Client: How does a binder grip a site where acidic and basic side chains surround exposed aromatic rings? The target is a DUF2513 domain-containing protein from Pseudomonas: MRRNKDIALQLLNILAEEPGGFAIQRYELRQEFVNSALSSGLGISDLRRVADYHLHILETAGFVKLTKDEEIKGWSQSDYFQMTWAGHDYLECNSPGYIPEK

My starting design is a 72-residue minibinder: SSPFSDEETDALAAALIRIINFVRKNGGSDFAVKQATRPYMHDLLKILSKKGYTEEDAEDLLAYIENRVKAQ

Backbone model:
Amino acid sequence: MRRNKDIALQLLNILAEEPGGFAIQRYELRQEFVNSALSSGLGISDLRRVADYHLHILETAGFVKLTKDEEIKGWSQSDYFQMTWAGHDYLECNSPGYIPEK
Amino acid sequence: SSPFSDEETDALAAALIRIINFVRKNGGSDFAVKQATRPYMHDLLKILSKKGYTEEDAEDLLAYIENRVKAQ
């Protein structure tokens, strides 16, 4: 599966819009992406895999932080993602109307 | 696909709608609605995990419930 910059930015934007900067559960993040991509022609299971791939590469890049849900062991959909400072920087640098410092 | 009946799904959606309506009637913001509904959805996932549902079937149910709530 290849990295898609628009999908990565979309997931970061969902996290950035969360009031208080709180962590969002994987299933909520995936569902917001799935709802936005229903016209893609991909099935829901495929769209969830696309979202998971991008959440994984965002996490390895240091743009989001993954925290495992300790109450529902063995399931990943209740795990949490939270925006990092670097994730905010990447989103801002790639936003319409971005003006670099100086 | 979901193994849940339409009646069971409607009851779960109705419970969420009651939570949302209560928060809104008390002047609650979109954030207050999220704070009130997230524990319900998390508890539902926990129950489903103990009843032998798959992750995908549980997530399909949650997605369907959310869609029923939005249709209100």
């Amino acid at each position: 599966m290849r990295r898609n910059k628009d999908i990565a930015l979309q997931l970061l934007n969902i996290l950035a819009e969360e009031p208080g900067g709180f962590a969002i559960q994987r299933y909520e993040l995936r569902q917001e992406f799935v709802n936005s991509a229903l016209s893609s022609g991909l099935g829901i299971s495929d769209l969830r895999r696309v979202a998971d791939y991008h959440l994984h590469i965002l996490e390895t890049a240091g743009f989001v932080k993954l925290t495992k849900d300790e109450e529902i062991k063995g399931w990943s959909q209740s795990d949490y993602f939270q925006m990092t400072w670097a994730g905010h920087d990447y989103l801002e640098c790639n936003s319409p109307g971005y003006i670099p410092e100086k | 696909s979901s193994p849940f009946s339409d009646e069971e799904t409607d009851a779960l959606a109705a419970a969420l709608i009651r939570i949302i309506n209560f928060v809104r009637k008390n002047g609650g913001s979109d954030f207050a609605v999220k704070q009130a509904t997230r524990p319900y959805m998390h508890d539902l996932l926990k129950i489903l995990s103990k009843k032998g549902y798959t992750e995908e079937d549980a997530e399909d149910l949650l997605a369907y419930i959310e869609n029923r709530v939005k249709a209100q």

Consultant: It must cover those rings without stranding polar groups or opposing like charges. The structures and binding effects here all come from prediction, not measurement.

Client: Binder K34, in helix 2, forms a salt bridge with target E18, and E56, in helix 3, hydrogen-bonds to target S45. How does K34P+E56D change affinity?

Consultant: It lowers predicted affinity. Both contacts vanish. Proline lacks the charge and may strain the helix, while aspartate is probably too short.

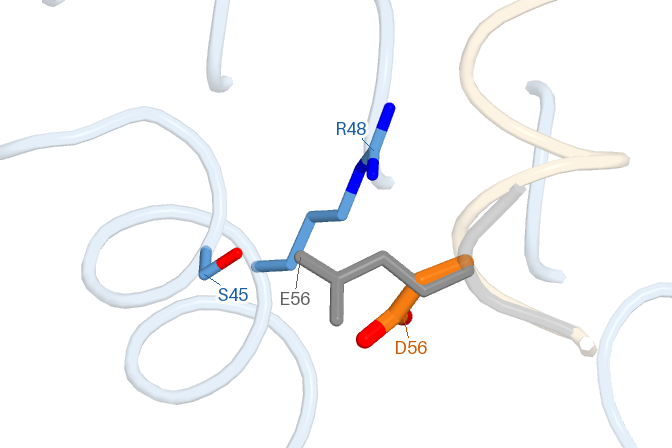
E56D beside target S45 and R48, with the old side chain gray, the new one orange and target residues blue. Dashes in these pictures mark polar contacts in a single prediction; the discussion ignores those that don't recur across predictions.

Client: In helix 2, K46 pairs with target E71 and touches I72, while S49 touches target W75. Does K46Y+S49L make a weaker binder?

Consultant: Much weaker, by prediction. No reliable pose emerges, so losing the salt bridge and crowding the target loop are only possible explanations.

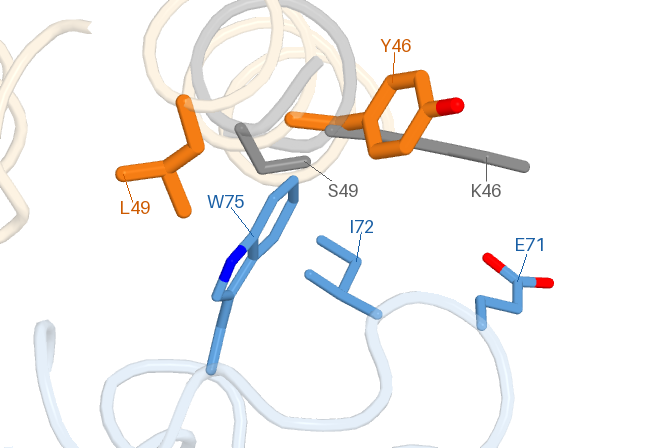
K46Y+S49L with target E71, I72 and W75.

Client: Does K34F+E56T, again replacing the partners of target E18 and S45, loosen the hold?

Consultant: Yes, the modelled hold loosens. F34 lies against target E18 and F22, but the original polar contacts disappear, as does binder R38's bridge to E18. Packing apparently cannot compensate.

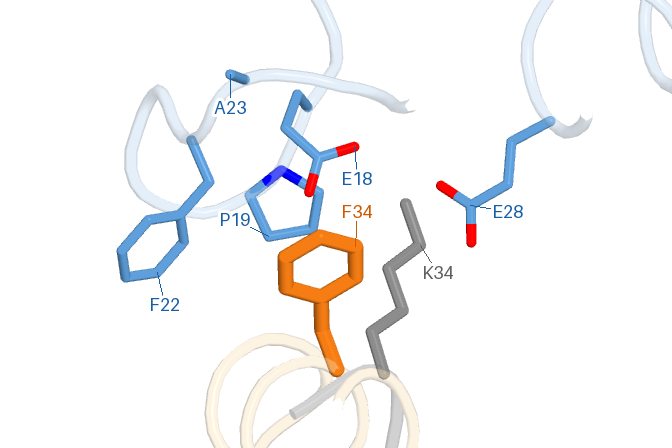
K34F near target E18 and F22.

Client: Binder F31, in helix 2, rests on target P19 and F22, and S49 on W75. How does F31Y+S49H look?

Consultant: Promising: predicted binding improves, and this becomes the current lead. Y31 keeps the same neighbors. H49 covers target I72 and W75 and hydrogen-bonds to the K73 backbone, a plausible source of the gain, though neither edit is isolated.

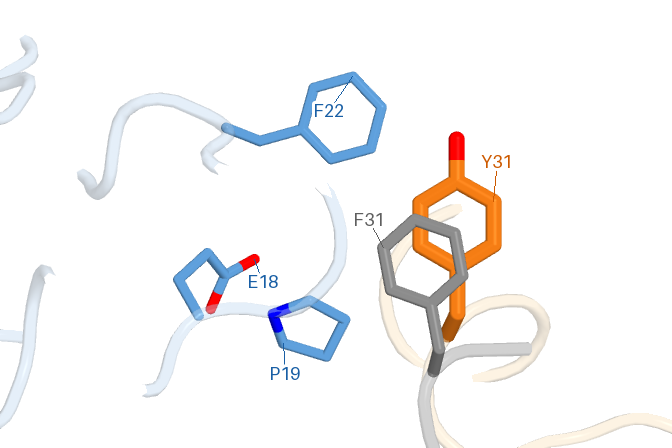
F31Y near target E18, P19 and F22.

Client: Y31 touches target P19 and F22; E59, in helix 3, touches target Y27 and bridges R30 and R48. Does binding go down with Y31F+E59F?

Consultant: It stays about level in the prediction, so the lead stands. F31 touches target E18 and P19, and F59 spreads over Y27, W75, Q77 and S78, perhaps offsetting the lost salt bridges.

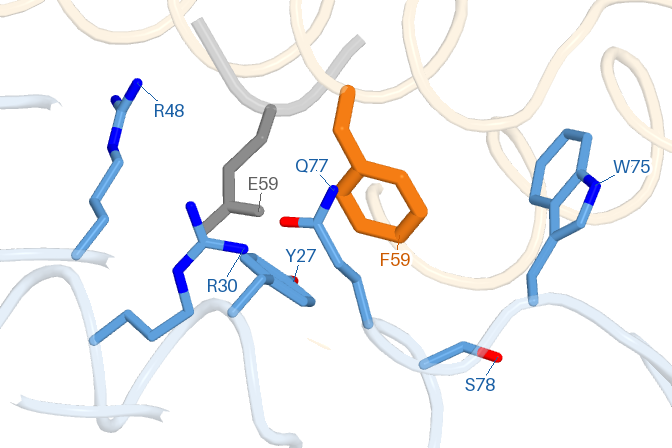
E59F among target Y27, R30, R48 and W75.

Client: H49 holds the target's I72–W75 loop, and L62, in helix 3, leans on target Y27. Which way does H49W+L62I push binding?

Consultant: Hardly anywhere, as computed, and neither edit is kept. Tryptophan also has a ring NH and retains the backbone hydrogen bond, while isoleucine still meets Y27. Similar chemistry seems to serve equally.

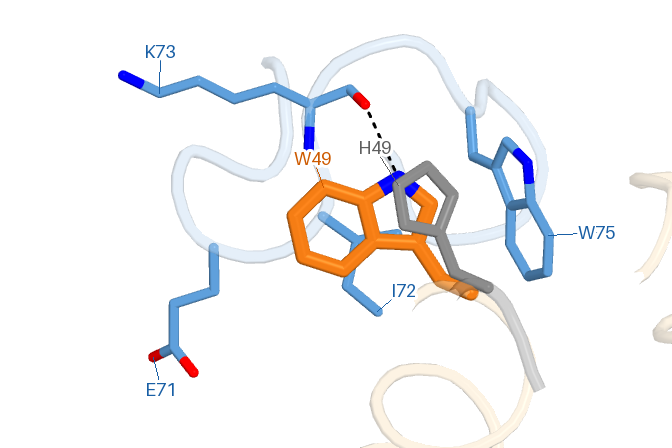
H49W against target I72, K73 and W75.

Client: Binder loop residue T54 grazes target W75, and L62 touches Y27. How does T54W+L62A change affinity?

Consultant: Predicted affinity falls. W54 still only grazes W75, and alanine no longer reaches Y27, probably leaving that ring less covered.

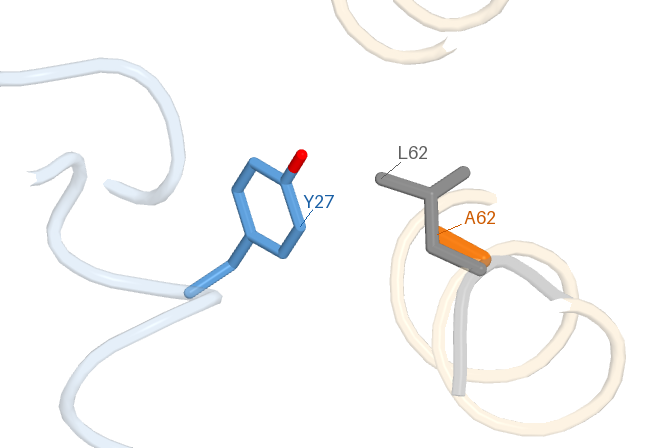
L62A beside target Y27.

Client: L45, in helix 2, nestles among target Y27, W75 and Q77; D60, in helix 3, pairs with target R48. Is L45Y+D60S weaker?

Consultant: Far weaker, the prediction says. Y45 keeps those neighbors and even hydrogen-bonds to Q77, but S60 gives up the salt bridge. That loss or an awkwardly fitting ring could be responsible.

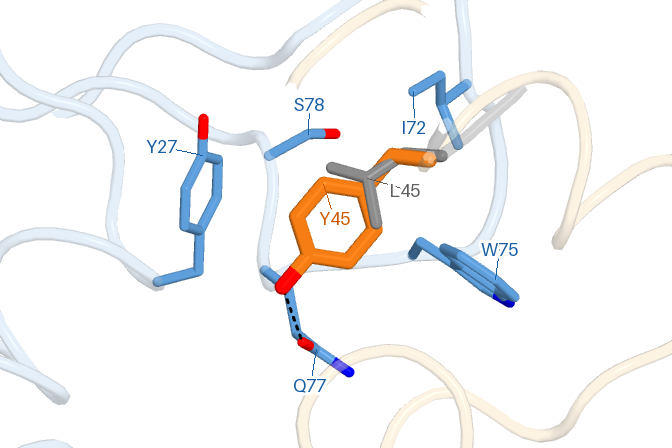
L45Y among target Y27, W75 and Q77.

Client: K34 pairs with target E18, and M41, along the same helix, just brushes Y27. Does K34T+M41K reduce the hold?

Consultant: Yes, the expected hold is reduced. K41 bridges to target E28, but T34 loses contact. Every variant replacing K34 has fallen behind, suggesting its charge matters, though each carries another edit.

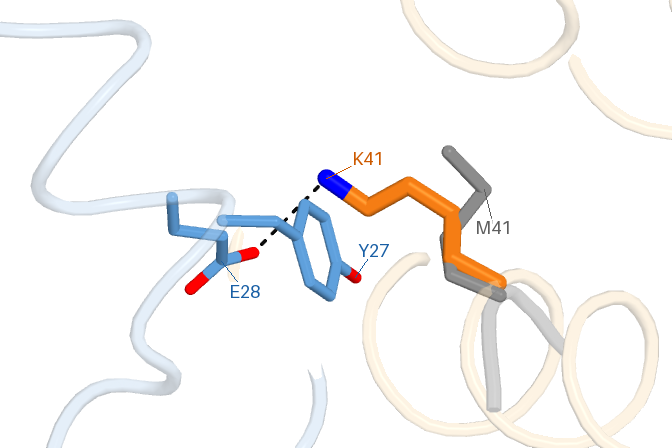
M41K near target Y27 and E28.

Client: L45 sits among target Y27, W75 and Q77, and A58, in helix 3, touches W75. How does L45M+A58S look?

Consultant: Predicted binding improves, making this the current lead. M45 contacts target Y27, Q77 and S78, and S58 stays on W75 while hydrogen-bonding to Q77. A flexible chain and a small hydroxyl may suit this partly polar hollow. Binder Y31 also gains a hydrogen bond to target E18.

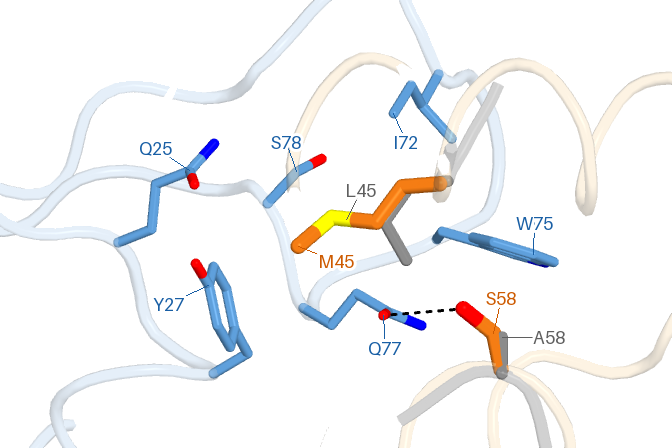
L45M+A58S near target Y27, W75, Q77 and S78.

Client: Binder P3, in a loop, and T9, in helix 1, make no lasting target contact. Does binding drop after P3L+T9I?

Consultant: No, it rises in the prediction, and both join the current lead. Neither new residue engages the target. Binder M45 now reaches target Q25, and E59 trades its R48 salt bridge for a hydrogen bond to Q77, but the contacts leave the gain unexplained.

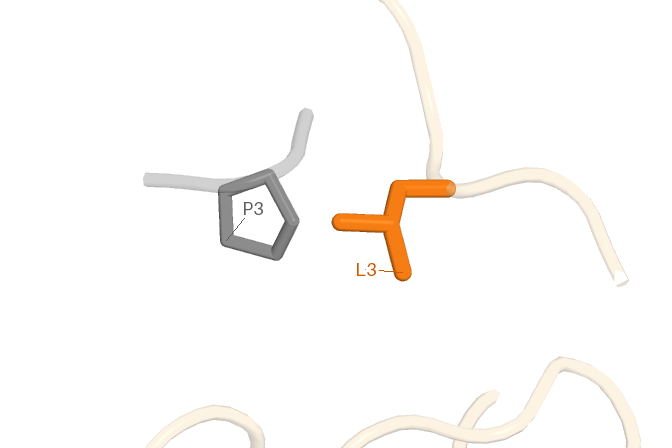
P3L, with the old binder laid onto the new pose and no target residue near enough to draw.

Client: R38, in helix 2, bridges target E18 and E28, while M45 touches Q25, Y27, Q77 and S78. Where does R38D+M45H push binding?

Consultant: Steeply down, as modelled, with no dependable pose. Aspartate would face two glutamates, so repulsion is plausible, although the histidine may contribute.

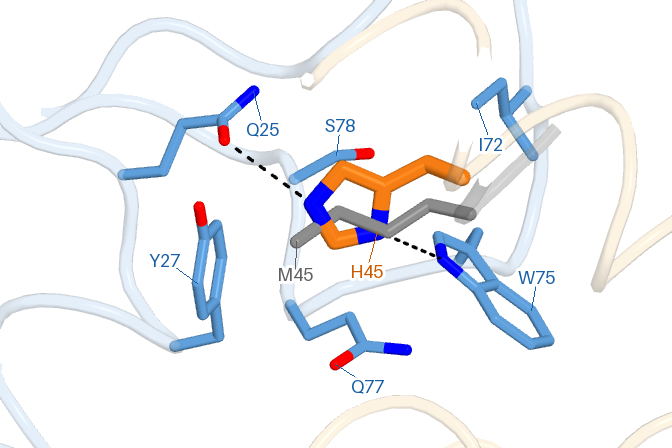
M45H with target Q25, Y27, Q77 and S78.

Client: M45 occupies that hollow, and S58 touches target W75 and hydrogen-bonds to Q77. What does M45Y+S58A do to affinity?

Consultant: It lowers predicted affinity greatly. Y45 contacts target Y27, I72, W75 and Q77 but not Q25 or S78, and alanine loses the hydrogen bond. Every variant with a ring at binder position 45 has fared badly, hinting at poor shape fit.

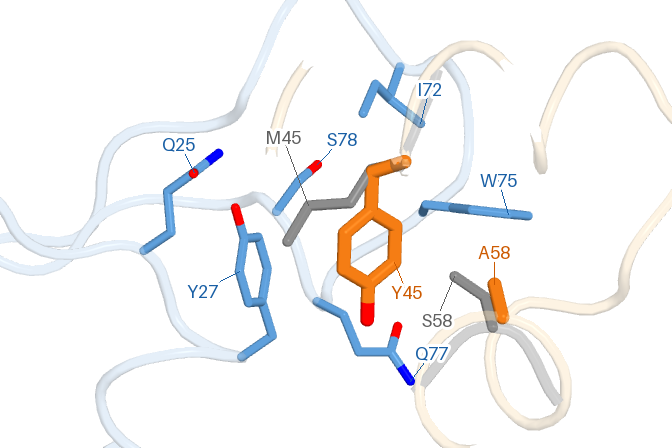
M45Y+S58A near target Y27, I72, W75 and Q77.

Client: Y31 lies on target E18 and P19, hydrogen-bonding to E18, and T54 skims W75. Is Y31K+T54L a weaker binder?

Consultant: Yes, predicted to be much weaker. L54 settles against W75, but K31 only brushes target E17, and binder S58 and E59 lose their bonds to Q77. Position 31 seems to need a ring, even beside acids.

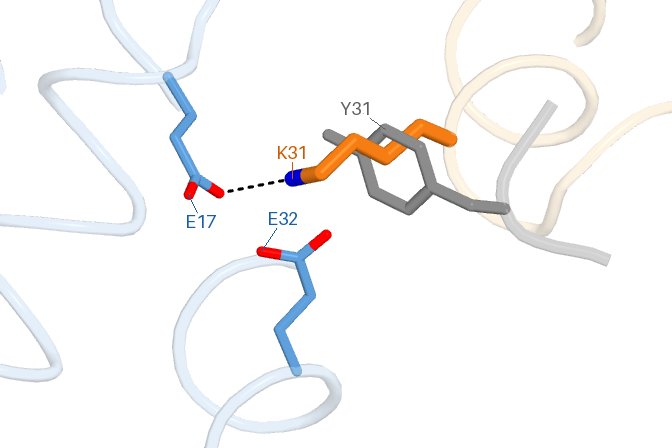
Y31K near target E17 and E32, with the old binder laid onto the new pose.

Client: E59 bridges target R30, hydrogen-bonds to Q77 and touches Y27 and R48. K70, also in helix 3, grazes target N35. Does E59R+K70M loosen the hold?

Consultant: The computed hold loosens drastically. M70 makes no lasting contact, and R59 sits close to target R30 and R48. Since the variant with phenylalanine here held level, repulsion is likelier than the mere loss of an acid.

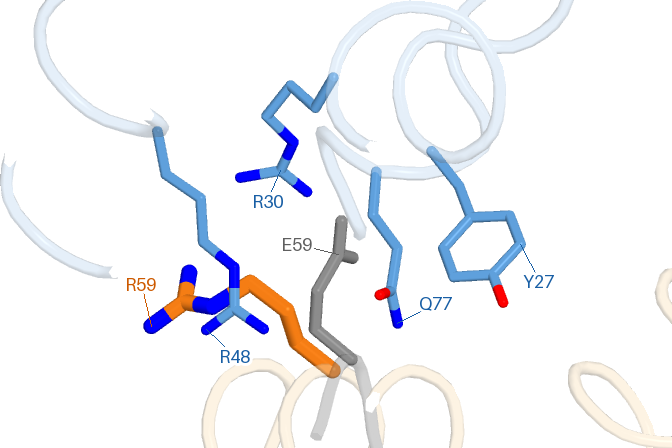
E59R near target R30 and R48.

Client: In helix 3, L62 and E66 both lie against target Y27 and hydrogen-bond to it, L62 through backbone. How does L62M+E66Q look?

Consultant: Poor; predicted binding deteriorates. M62 still touches Y27, but Q66 merely grazes target Q31. Both hydrogen bonds go, which may explain the decline.

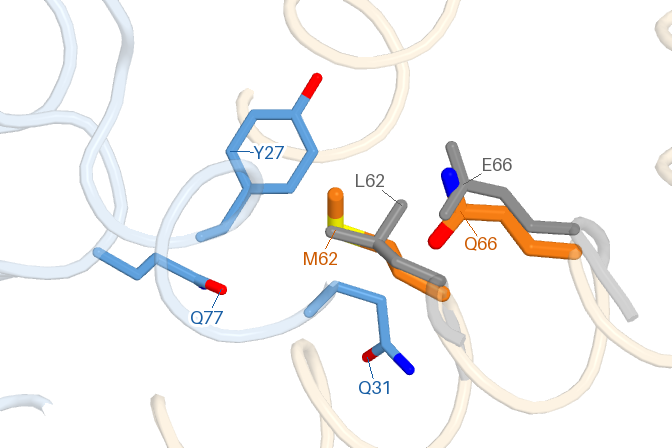
L62M+E66Q near target Y27 and Q31.

Client: Y31 hydrogen-bonds to target E18; H42, in helix 2, does so to target D69 and touches E71. Does binding go down with Y31F+H42R?

Consultant: Yes, in the prediction. R42 bridges both D69 and E71, yet F31, resting on target P19 and F22, loses its hydrogen bond, and binder K34 loses bridges to target E28 and E32. Those losses may outweigh the new pairs.

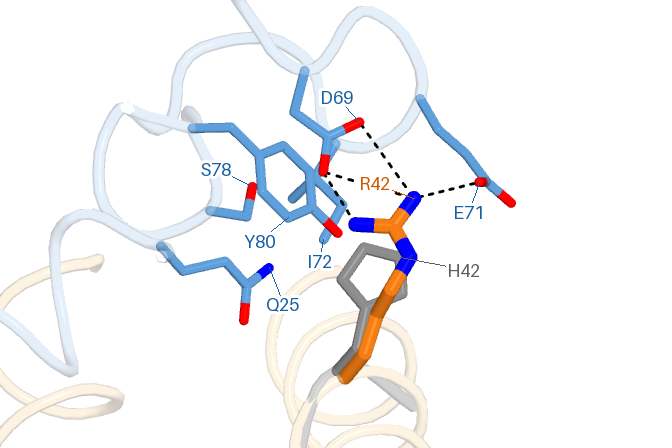
H42R near target D69 and E71.

Client: E55, in helix 3, touches target W75 and hydrogen-bonds to S76 and the S76–Q77 backbone; E56 bonds to target S45. Which way does E55N+E56R push binding?

Consultant: Far downward, by prediction. N55 retains only the W75 contact, and R56 has no stable partner. Asparagine probably lacks the reach and charge to anchor that loop.

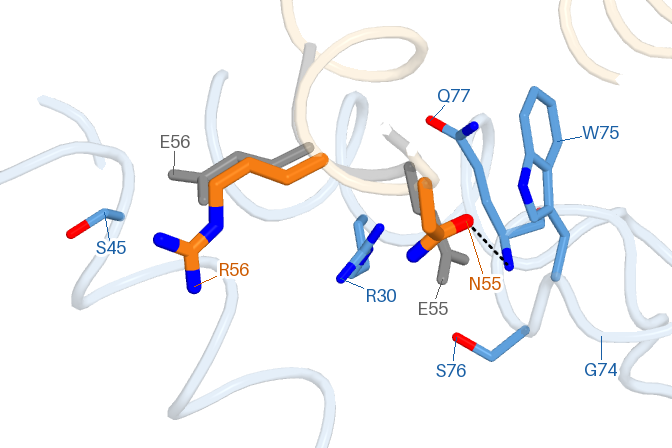
E55N+E56R near target S45, W75, S76 and Q77.

Client: Which design is best overall, and what does this target want?

Consultant: The best carries P3L+T9I+F31Y+L45M+S49H+A58S, with a confidently modelled interface and far better predicted binding than the start: SSLFSDEEIDALAAALIRIINFVRKNGGSDYAVKQATRPYMHDLMKILHKKGYTEEDSEDLLAYIENRVKAQ

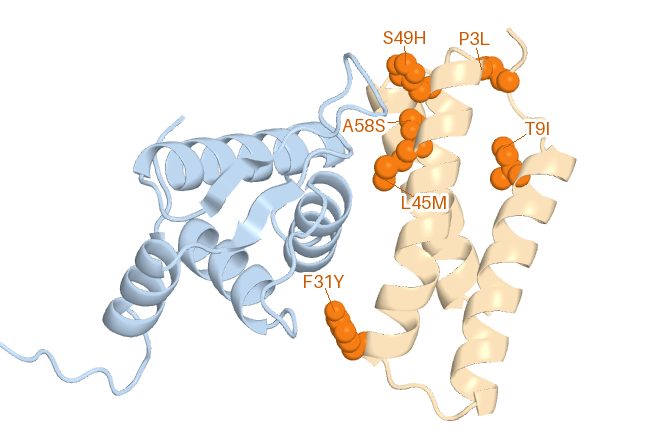
The final complex, with the target pale blue, the binder pale orange and side chains differing from the start as orange spheres.

Consultant: Edits came in pairs, so individual roles are inferred. On binder helix 2, the predictions favor an aromatic ring at 31, positive K34 and R38 facing target E18, E28 and E32, and H42 and K46 beside target D69 and E71. They favor flexible methionine at 45 and a hydrogen-bonding ring at 49 against the target's W75 loop.

On helix 3, they favor E55 and S58 bonding to that loop, leucine or isoleucine at 62 and E66 against target Y27, and acids at 56, 59 and 60 toward target S45, R30 and R48, though phenylalanine seems tolerated at 59. They disfavor rings at 45, shortening the polar anchors, and placing like charges against either the acidic or the basic patch.